Mutating a minibinder against a SnoaL-like protein

The target is a SnoaL-like domain-containing protein from Actinomycetes: MTTPSVPEPVASFIEHVNAHDEGAFLDAFVAEGVVDDWGRTFTGRAAIKTWSDKEFIGSRGTLTVEEVDVAGSTVTVVGDWRSNHANGRSRFVFDVDGDKIASMTIREG

The starting design is an 89-residue minibinder: MMSAEEFLREGRESVLREAKEEPLSYENVMQMLYRRGKKYDPGIPEDELTSLMASQGKKYGFEKLSDEEKLALQFFILEEIEKAVEARQ

In silico complex, binder last:
């Protein structure tokens, strides 16, 4: 069984997350990018940073990719998320805008 | 489909058990409640269930709540899920 191929820019984004590189993580979003975490929305890099400091990068989370689906500019990644904040199989839906991420939506995997 | 009474009883038991075994993080709580709702009504749309639960977390400011208040909110959300499922039938 081979690991699914993740397209750019999502592949690099995941590498930044797994390296806990906050600067690269934030820079991967467009300026008014959106994180939707189980219905809590954070718009813009400052809001995303505040959330991420507590629950994402700051929780030293890692994603092990299990499934990838690509539909136009939408990339869906399902994998095992491990962090100091939350653990479980999670679904990350990315809306891609060129080399950047317009939104990341987190749901049940 | 399990009964409303069974759903609420099993849901409350799950809330209490998970609180002993996992931190009361927003995501873990949402994931557990989501799974209970889908077990109760497998046909409920994902966005409908997620929005219902998220609206309650936002309304009461989940992150600001004590552990006791977080448990009470989870019990309340189970009741809201039960109402939503009954309304679909």
């Amino acid at each position: 069984m081979t690991t699914p191929s993740v397209p750019e820019p999502v592949a690099s984004f995941i590498e930044h997350v797994n390296a806990h590189d906050e600067g690269a993580f934030l820079d991967a979003f467009v300026a008014e990018g959106v994180v939707d975490d189980w219905g809590r929305t954070f718009t813009g890099r400052a809001a995303i940073k505040t959330w991420s400091d507590k629950e994402f990068i700051g929780s030293r989370g890692t994603l092990t990719v299990e499934e990838v689906d690509v539909a136009g500019s939408t990339v869906t990644v399902v994998g095992d998320w491990r962090s100091n904040h939350a653990n479980g199989r999670s679904r990350f839906v990315f809306d891609v805008d060129g080399d950047k991420i317009a939104s990341m939506t987190i749901r049940e995997g | 489909m399990m009964s409303a009474e069974e759903f609420l009883r099993e849901g409350r038991e799950s809330v209490l058990r998970e609180a002993k075994e996992e931190p009361l993080s927003y995501e873990n709580v949402m994931q557990m409640l989501y799974r209970r709702g889908k077990k109760y009504d497998p046909g409920i749309p994902e966005d409908e269930l997620t929005s219902l639960m998220a609206s309650q977390g936002k309304k009461y400011g989940f992150e600001k709540l004590s552990d006791e208040e977080k448990l009470a909110l989870q019990f309340f959300i189970l009741e809201e899920i039960e109402k939503a499922v009954e309304a679909r039938q």

All structures and binding outcomes here are computed predictions, not measurements.

Would ordering T50Y give me a better binder than I have now? T50, on the binder's third helix, rests against target W38 and R107. No, the prediction is a worse binder, so the start remains the parent, the design each round builds on. Tyrosine keeps both partners and hydrogen-bonds to the backbone of target E108, but binder N28, Q31 and Y34 each lose a contact. The bulky ring probably nudges the neighbouring helix.

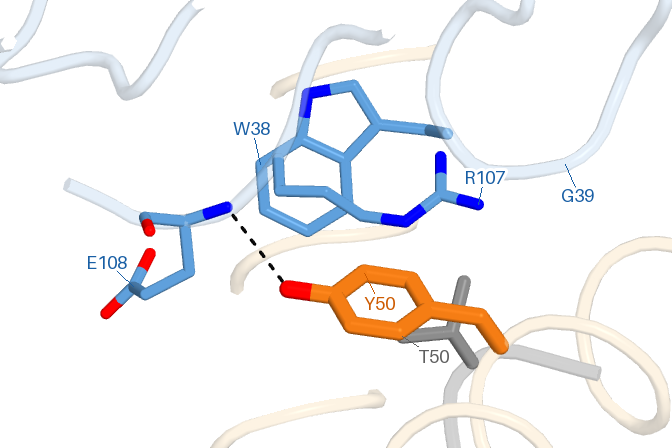
T50Y, with the old side chain gray, the new one orange, and target W38, G39, R107 and E108 blue. Each close-up shows one of several predicted models, with close polar atoms joined by dashes; the discussion ignores those that don't recur across predictions.

Is M30R expected to be affinity-enhancing or affinity-reducing? M30, on the binder's second helix, lies against target W38. It is expected to be strongly reducing, and the parent stays. No reliable bound arrangement emerges, plausibly because a charge is costly to bury where methionine covered the tryptophan.

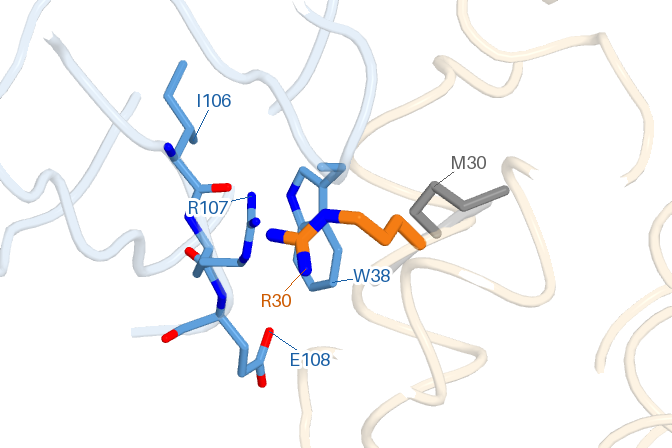
M30R laid onto the parent's pose, near target W38, I106, R107 and E108.

Does A54L leave binding intact? A54, on the binder's third helix, sits against G39 in a target loop. No, it severely impairs predicted binding, so alanine stays. The variant cannot be placed with confidence. Alanine lets a helix come close to the glycine backbone, and leucine likely has no room.

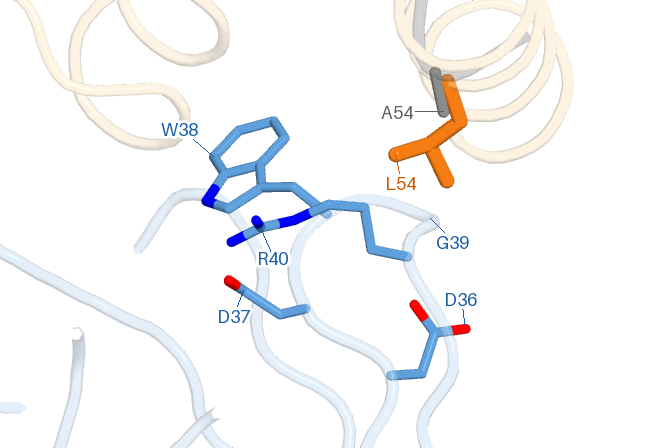
A54L laid onto the parent's pose, beside target W38, G39 and R40.

Is it true that D47E would leave binding unaffected? D47, on the binder's third helix, has no lasting contact with the target. No, binding is predicted to rise, and this variant becomes the parent. Glutamate forms a salt bridge with target R107, apparently because its extra methylene brings the same charge within reach.

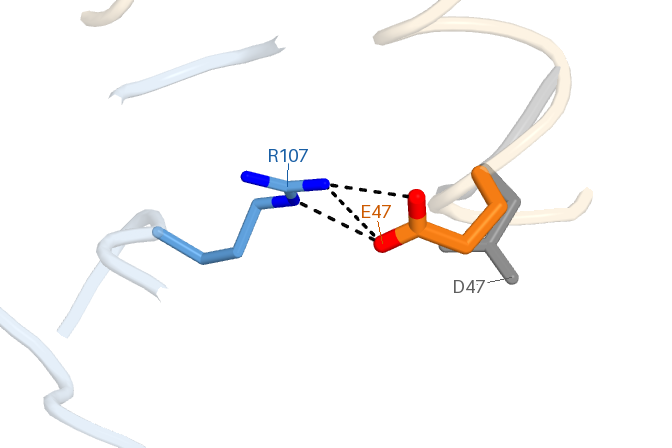
D47E with target R107.

Would ordering Y26Q give me a better binder? Y26, on the binder's second helix, touches target W38 and R40 and hydrogen-bonds to the W38 backbone. No, it is predicted to be far worse and is dropped. Glutamine keeps only the R40 contact, and binder Q31 loses its hydrogen bonds to target R89 and E108. The ring seems to help seat the helix.

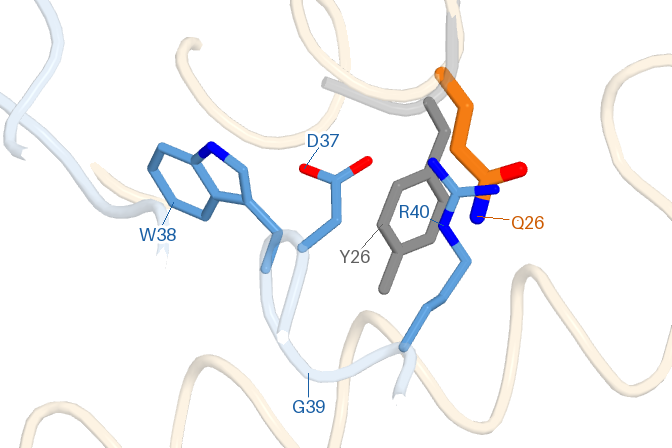
Y26Q beside target D37, W38, G39 and R40.

Is E46K expected to enhance or reduce affinity? E46, on the binder's third helix, forms a salt bridge with target R91 and leans on R107. A large reduction is expected, so glutamate stays. Lysine finds no steady partner, and binder Q31 loses its bond to target E108. The two arginines probably repel another positive charge.

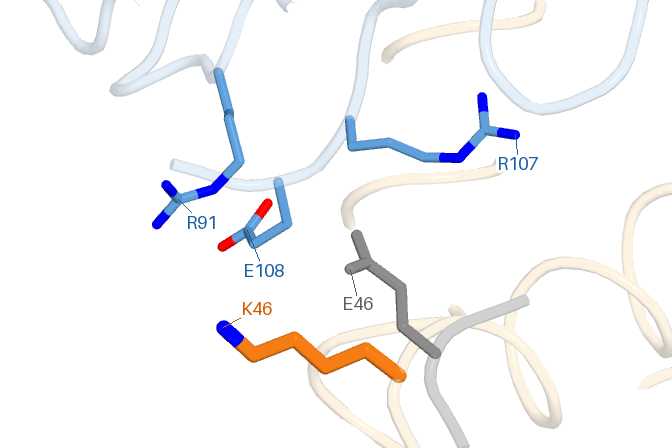
E46K with target R91, R107 and E108.

Does E46W, replacing that same partner of target R91 and R107, leave binding intact? No, modelled binding is badly impaired, and the parent stands. Tryptophan makes no stable contact, while binder T50 loses target R107, M53 loses W38, and Q31 loses E108. Since a neutral residue also fails, the missing salt bridge likely matters, perhaps compounded by bulk.

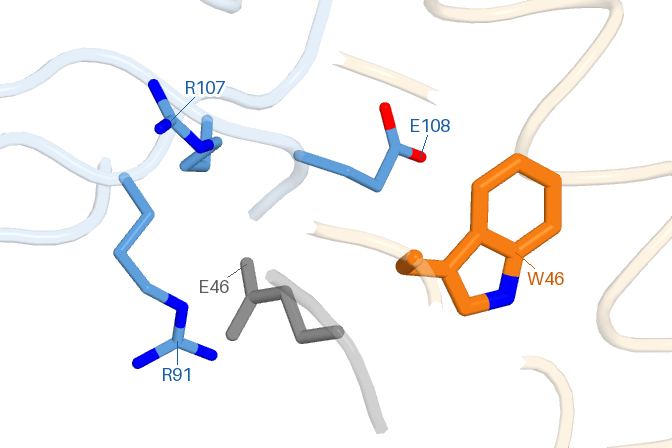
E46W with target R91, R107 and E108.

Is it true that R35K would leave binding unaffected? R35, on the binder's second helix, lies against target E108 and forms a salt bridge with it. Yes, predicted binding is essentially unaffected, and the parent keeps arginine. Lysine still touches E108, but the bridge goes, as do the hydrogen bonds from binder Q31 to target R89 and E108. These polar links appear to contribute little.

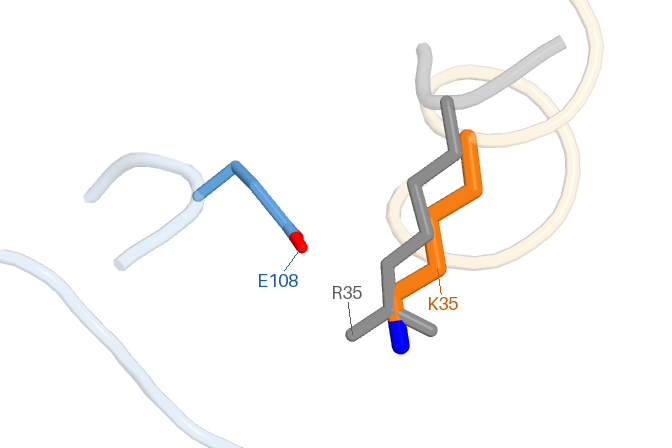
R35K with target E108.

Would ordering E46I, in place of the glutamate that meets target R91 and R107, give me a better binder? No, the prediction is a far worse one, which is set aside. Isoleucine touches target W38 and R107 but cannot pair with R91, and binder Q31 and R35 lose contacts. Hydrophobic contact seems a poor substitute for negative charge here.

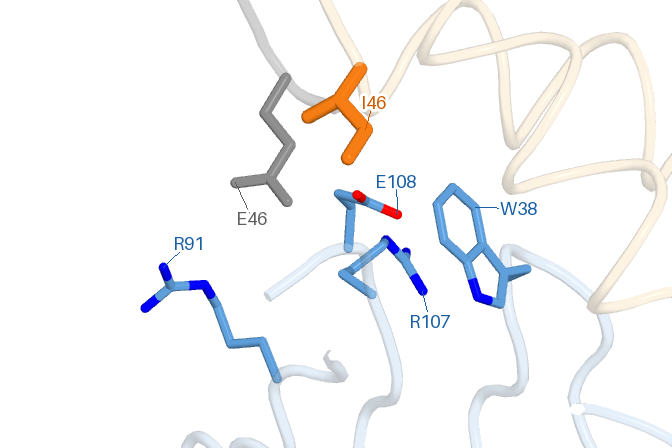
E46I among target W38, R91, R107 and E108.

Is T50V expected to be affinity-enhancing or affinity-reducing? The parent's threonine sits against target W38 and R107. It is expected to be enhancing, and the mutation joins D47E in the parent. Valine touches the same residues, so the contacts alone do not explain the gain. Exchanging a hydroxyl for a methyl at similar size may make burial beside the tryptophan easier.

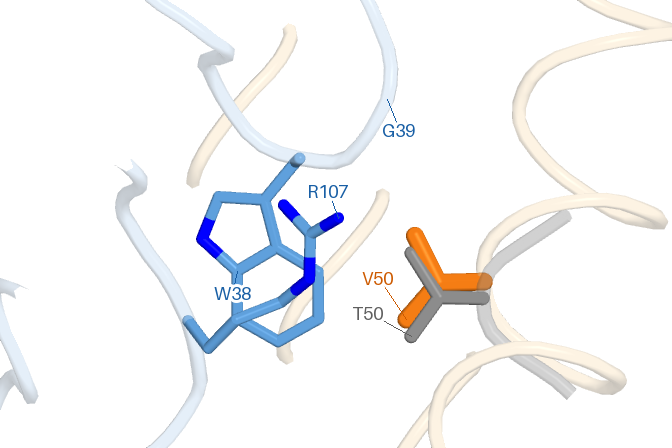
T50V with target W38, G39 and R107.

Does V50E, which replaces that valine against target W38 and R107, leave binding intact? No, it greatly impairs predicted binding, and valine stays. Glutamate leaves W38 and forms a salt bridge with target R91, while binder E46 loses its own. Binder E27 also loses its polar links to target R40 and H85. The new acid seems to compete with E46 and shift the binder.

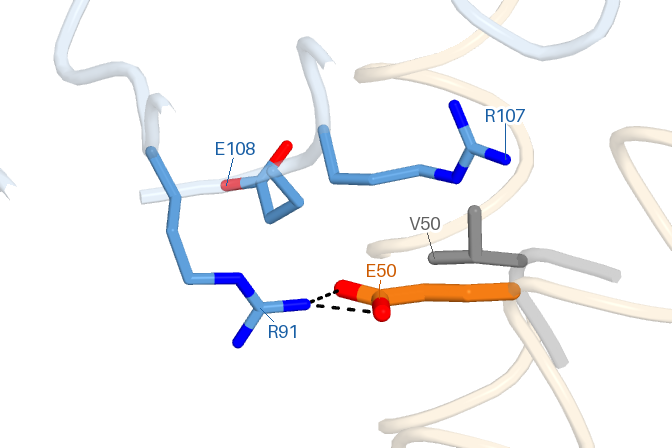
V50E with target R91, R107 and E108, the parent laid onto the new pose.

Is it true that Y34E would leave binding unaffected? Y34, on the binder's second helix, rests on target W38 and E108. No, binding is predicted to drop sharply, so tyrosine is retained. There is no trustworthy complex to inspect, but the mutation presumably uncovers W38 and brings a like charge near E108.

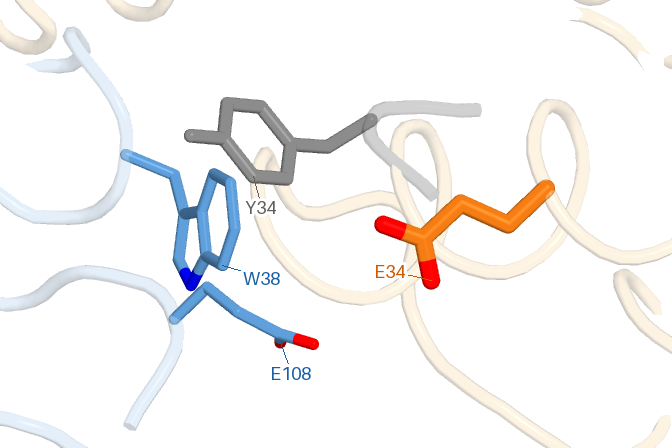
Y34E laid onto the parent's pose, with target W38 and E108.

Would ordering V50D, at the binder's contact with target W38 and R107, give me a better binder? No, it is computed to be far worse and is discarded. The variant finds no convincing placement. Even with an arginine nearby, a short, charged side chain is probably too costly to bury beside W38.

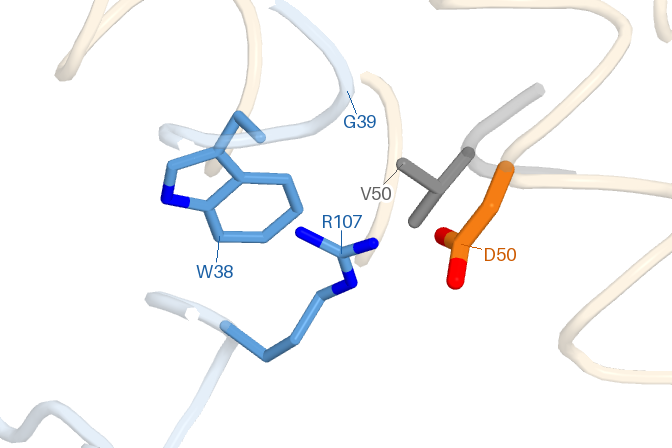
V50D laid onto the parent's pose, with target W38, G39 and R107.

Is E27R expected to enhance or reduce affinity? E27, on the binder's second helix, forms a salt bridge with target R40, hydrogen-bonds to H85 and touches D37 and W38, with the charges of D37 and E55 close by. It is expected to enhance affinity, and the variant becomes the parent. Arginine gives up the R40 and H85 links, pairs with target D37, bonds to the E55 backbone and touches W38 and A86. Turning repulsion into attraction likely outweighs the losses.

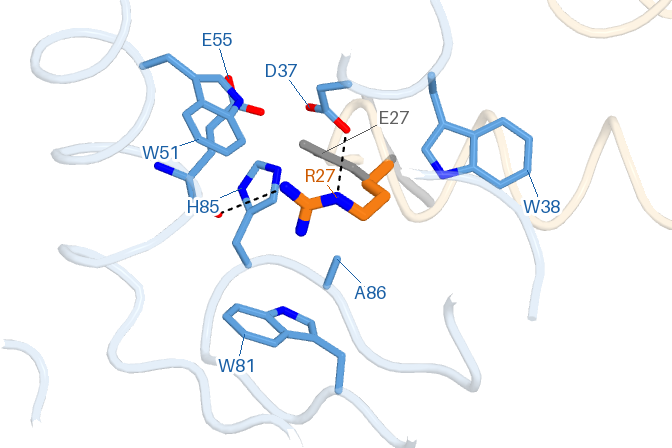
E27R among target D37, W38, E55, H85 and A86.

Does E47D leave binding intact? Binder E47 holds a salt bridge to target R107. Yes, predicted binding is essentially untouched, and the parent keeps glutamate. Aspartate loses the bridge, while binder R27 gains contact with target H85. The opposite swap helped earlier, so the bridge may matter less with V50 and R27 present, though the contacts do not settle this.

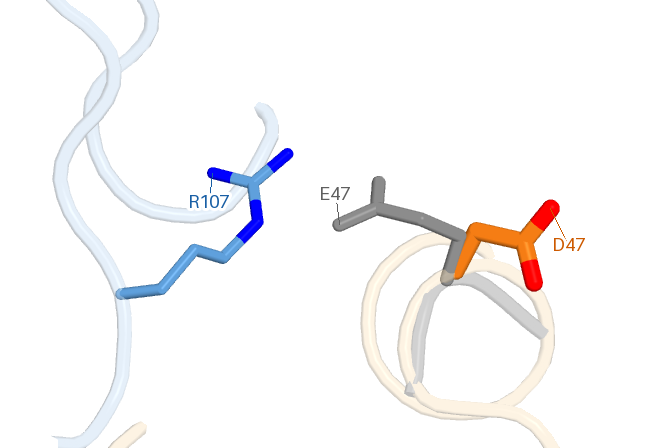
E47D with target R107.

Is it true that Q31R would leave binding unaffected? Q31, on the binder's second helix, now touches target W38 and hydrogen-bonds to the N87 backbone. Yes, modelled binding is about the same, and glutamine stays. Arginine touches target W38 and G88, bonds to S90 and the R89 backbone, and forms a salt bridge with E108. The cost of ordering and desolvating a long, charged side chain may cancel these gains.

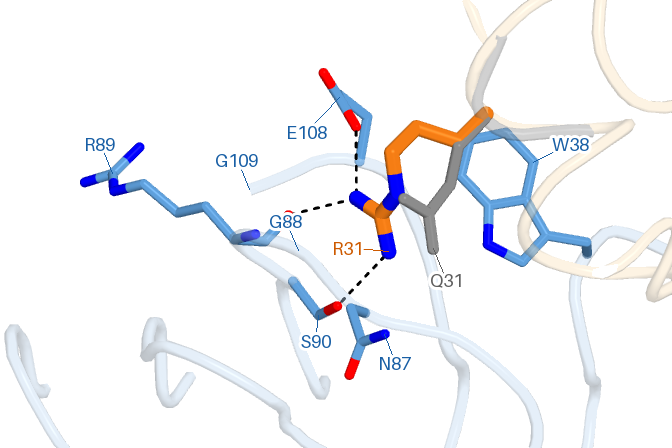
Q31R among target W38, N87, G88, R89, S90 and E108.

The best design carries E27R, D47E and T50V, and is predicted to bind far better than the start, with a confidently modelled interface: MMSAEEFLREGRESVLREAKEEPLSYRNVMQMLYRRGKKYDPGIPEEELVSLMASQGKKYGFEKLSDEEKLALQFFILEEIEKAVEARQ

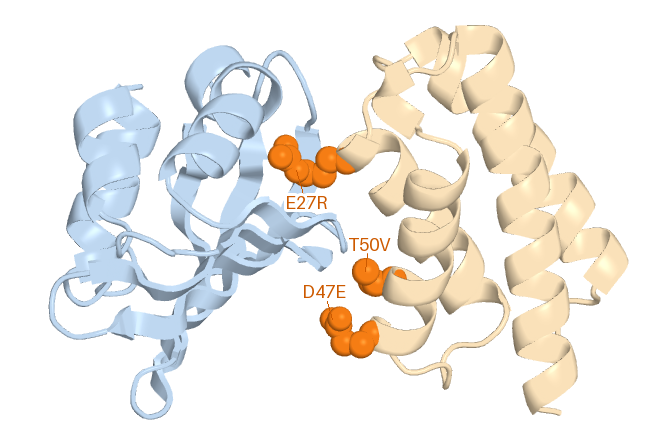
The final complex, with the target pale blue, the binder pale orange and the side chains that differ from the start as orange spheres.

The predictions favor a binder that surrounds target W38 with well-fitted aromatic and nonpolar side chains: Y26, M30 and Y34 on the second helix, and a compact valine at 50 on the third, alongside the untested M53. Binder position 54 does better small, as it faces target G39.

Around that core, they favor complementary charges on the binder: glutamate at 46 for target R91, arginine at 27 for target D37 and E55, and, less consistently, glutamate at 47 for target R107. Binder positions 31 and 35 tolerate the swaps tried. They disfavor charge at 30, 34 or 50, bulk at 50 or 54, and losing the ring at 26 or the acid at 46.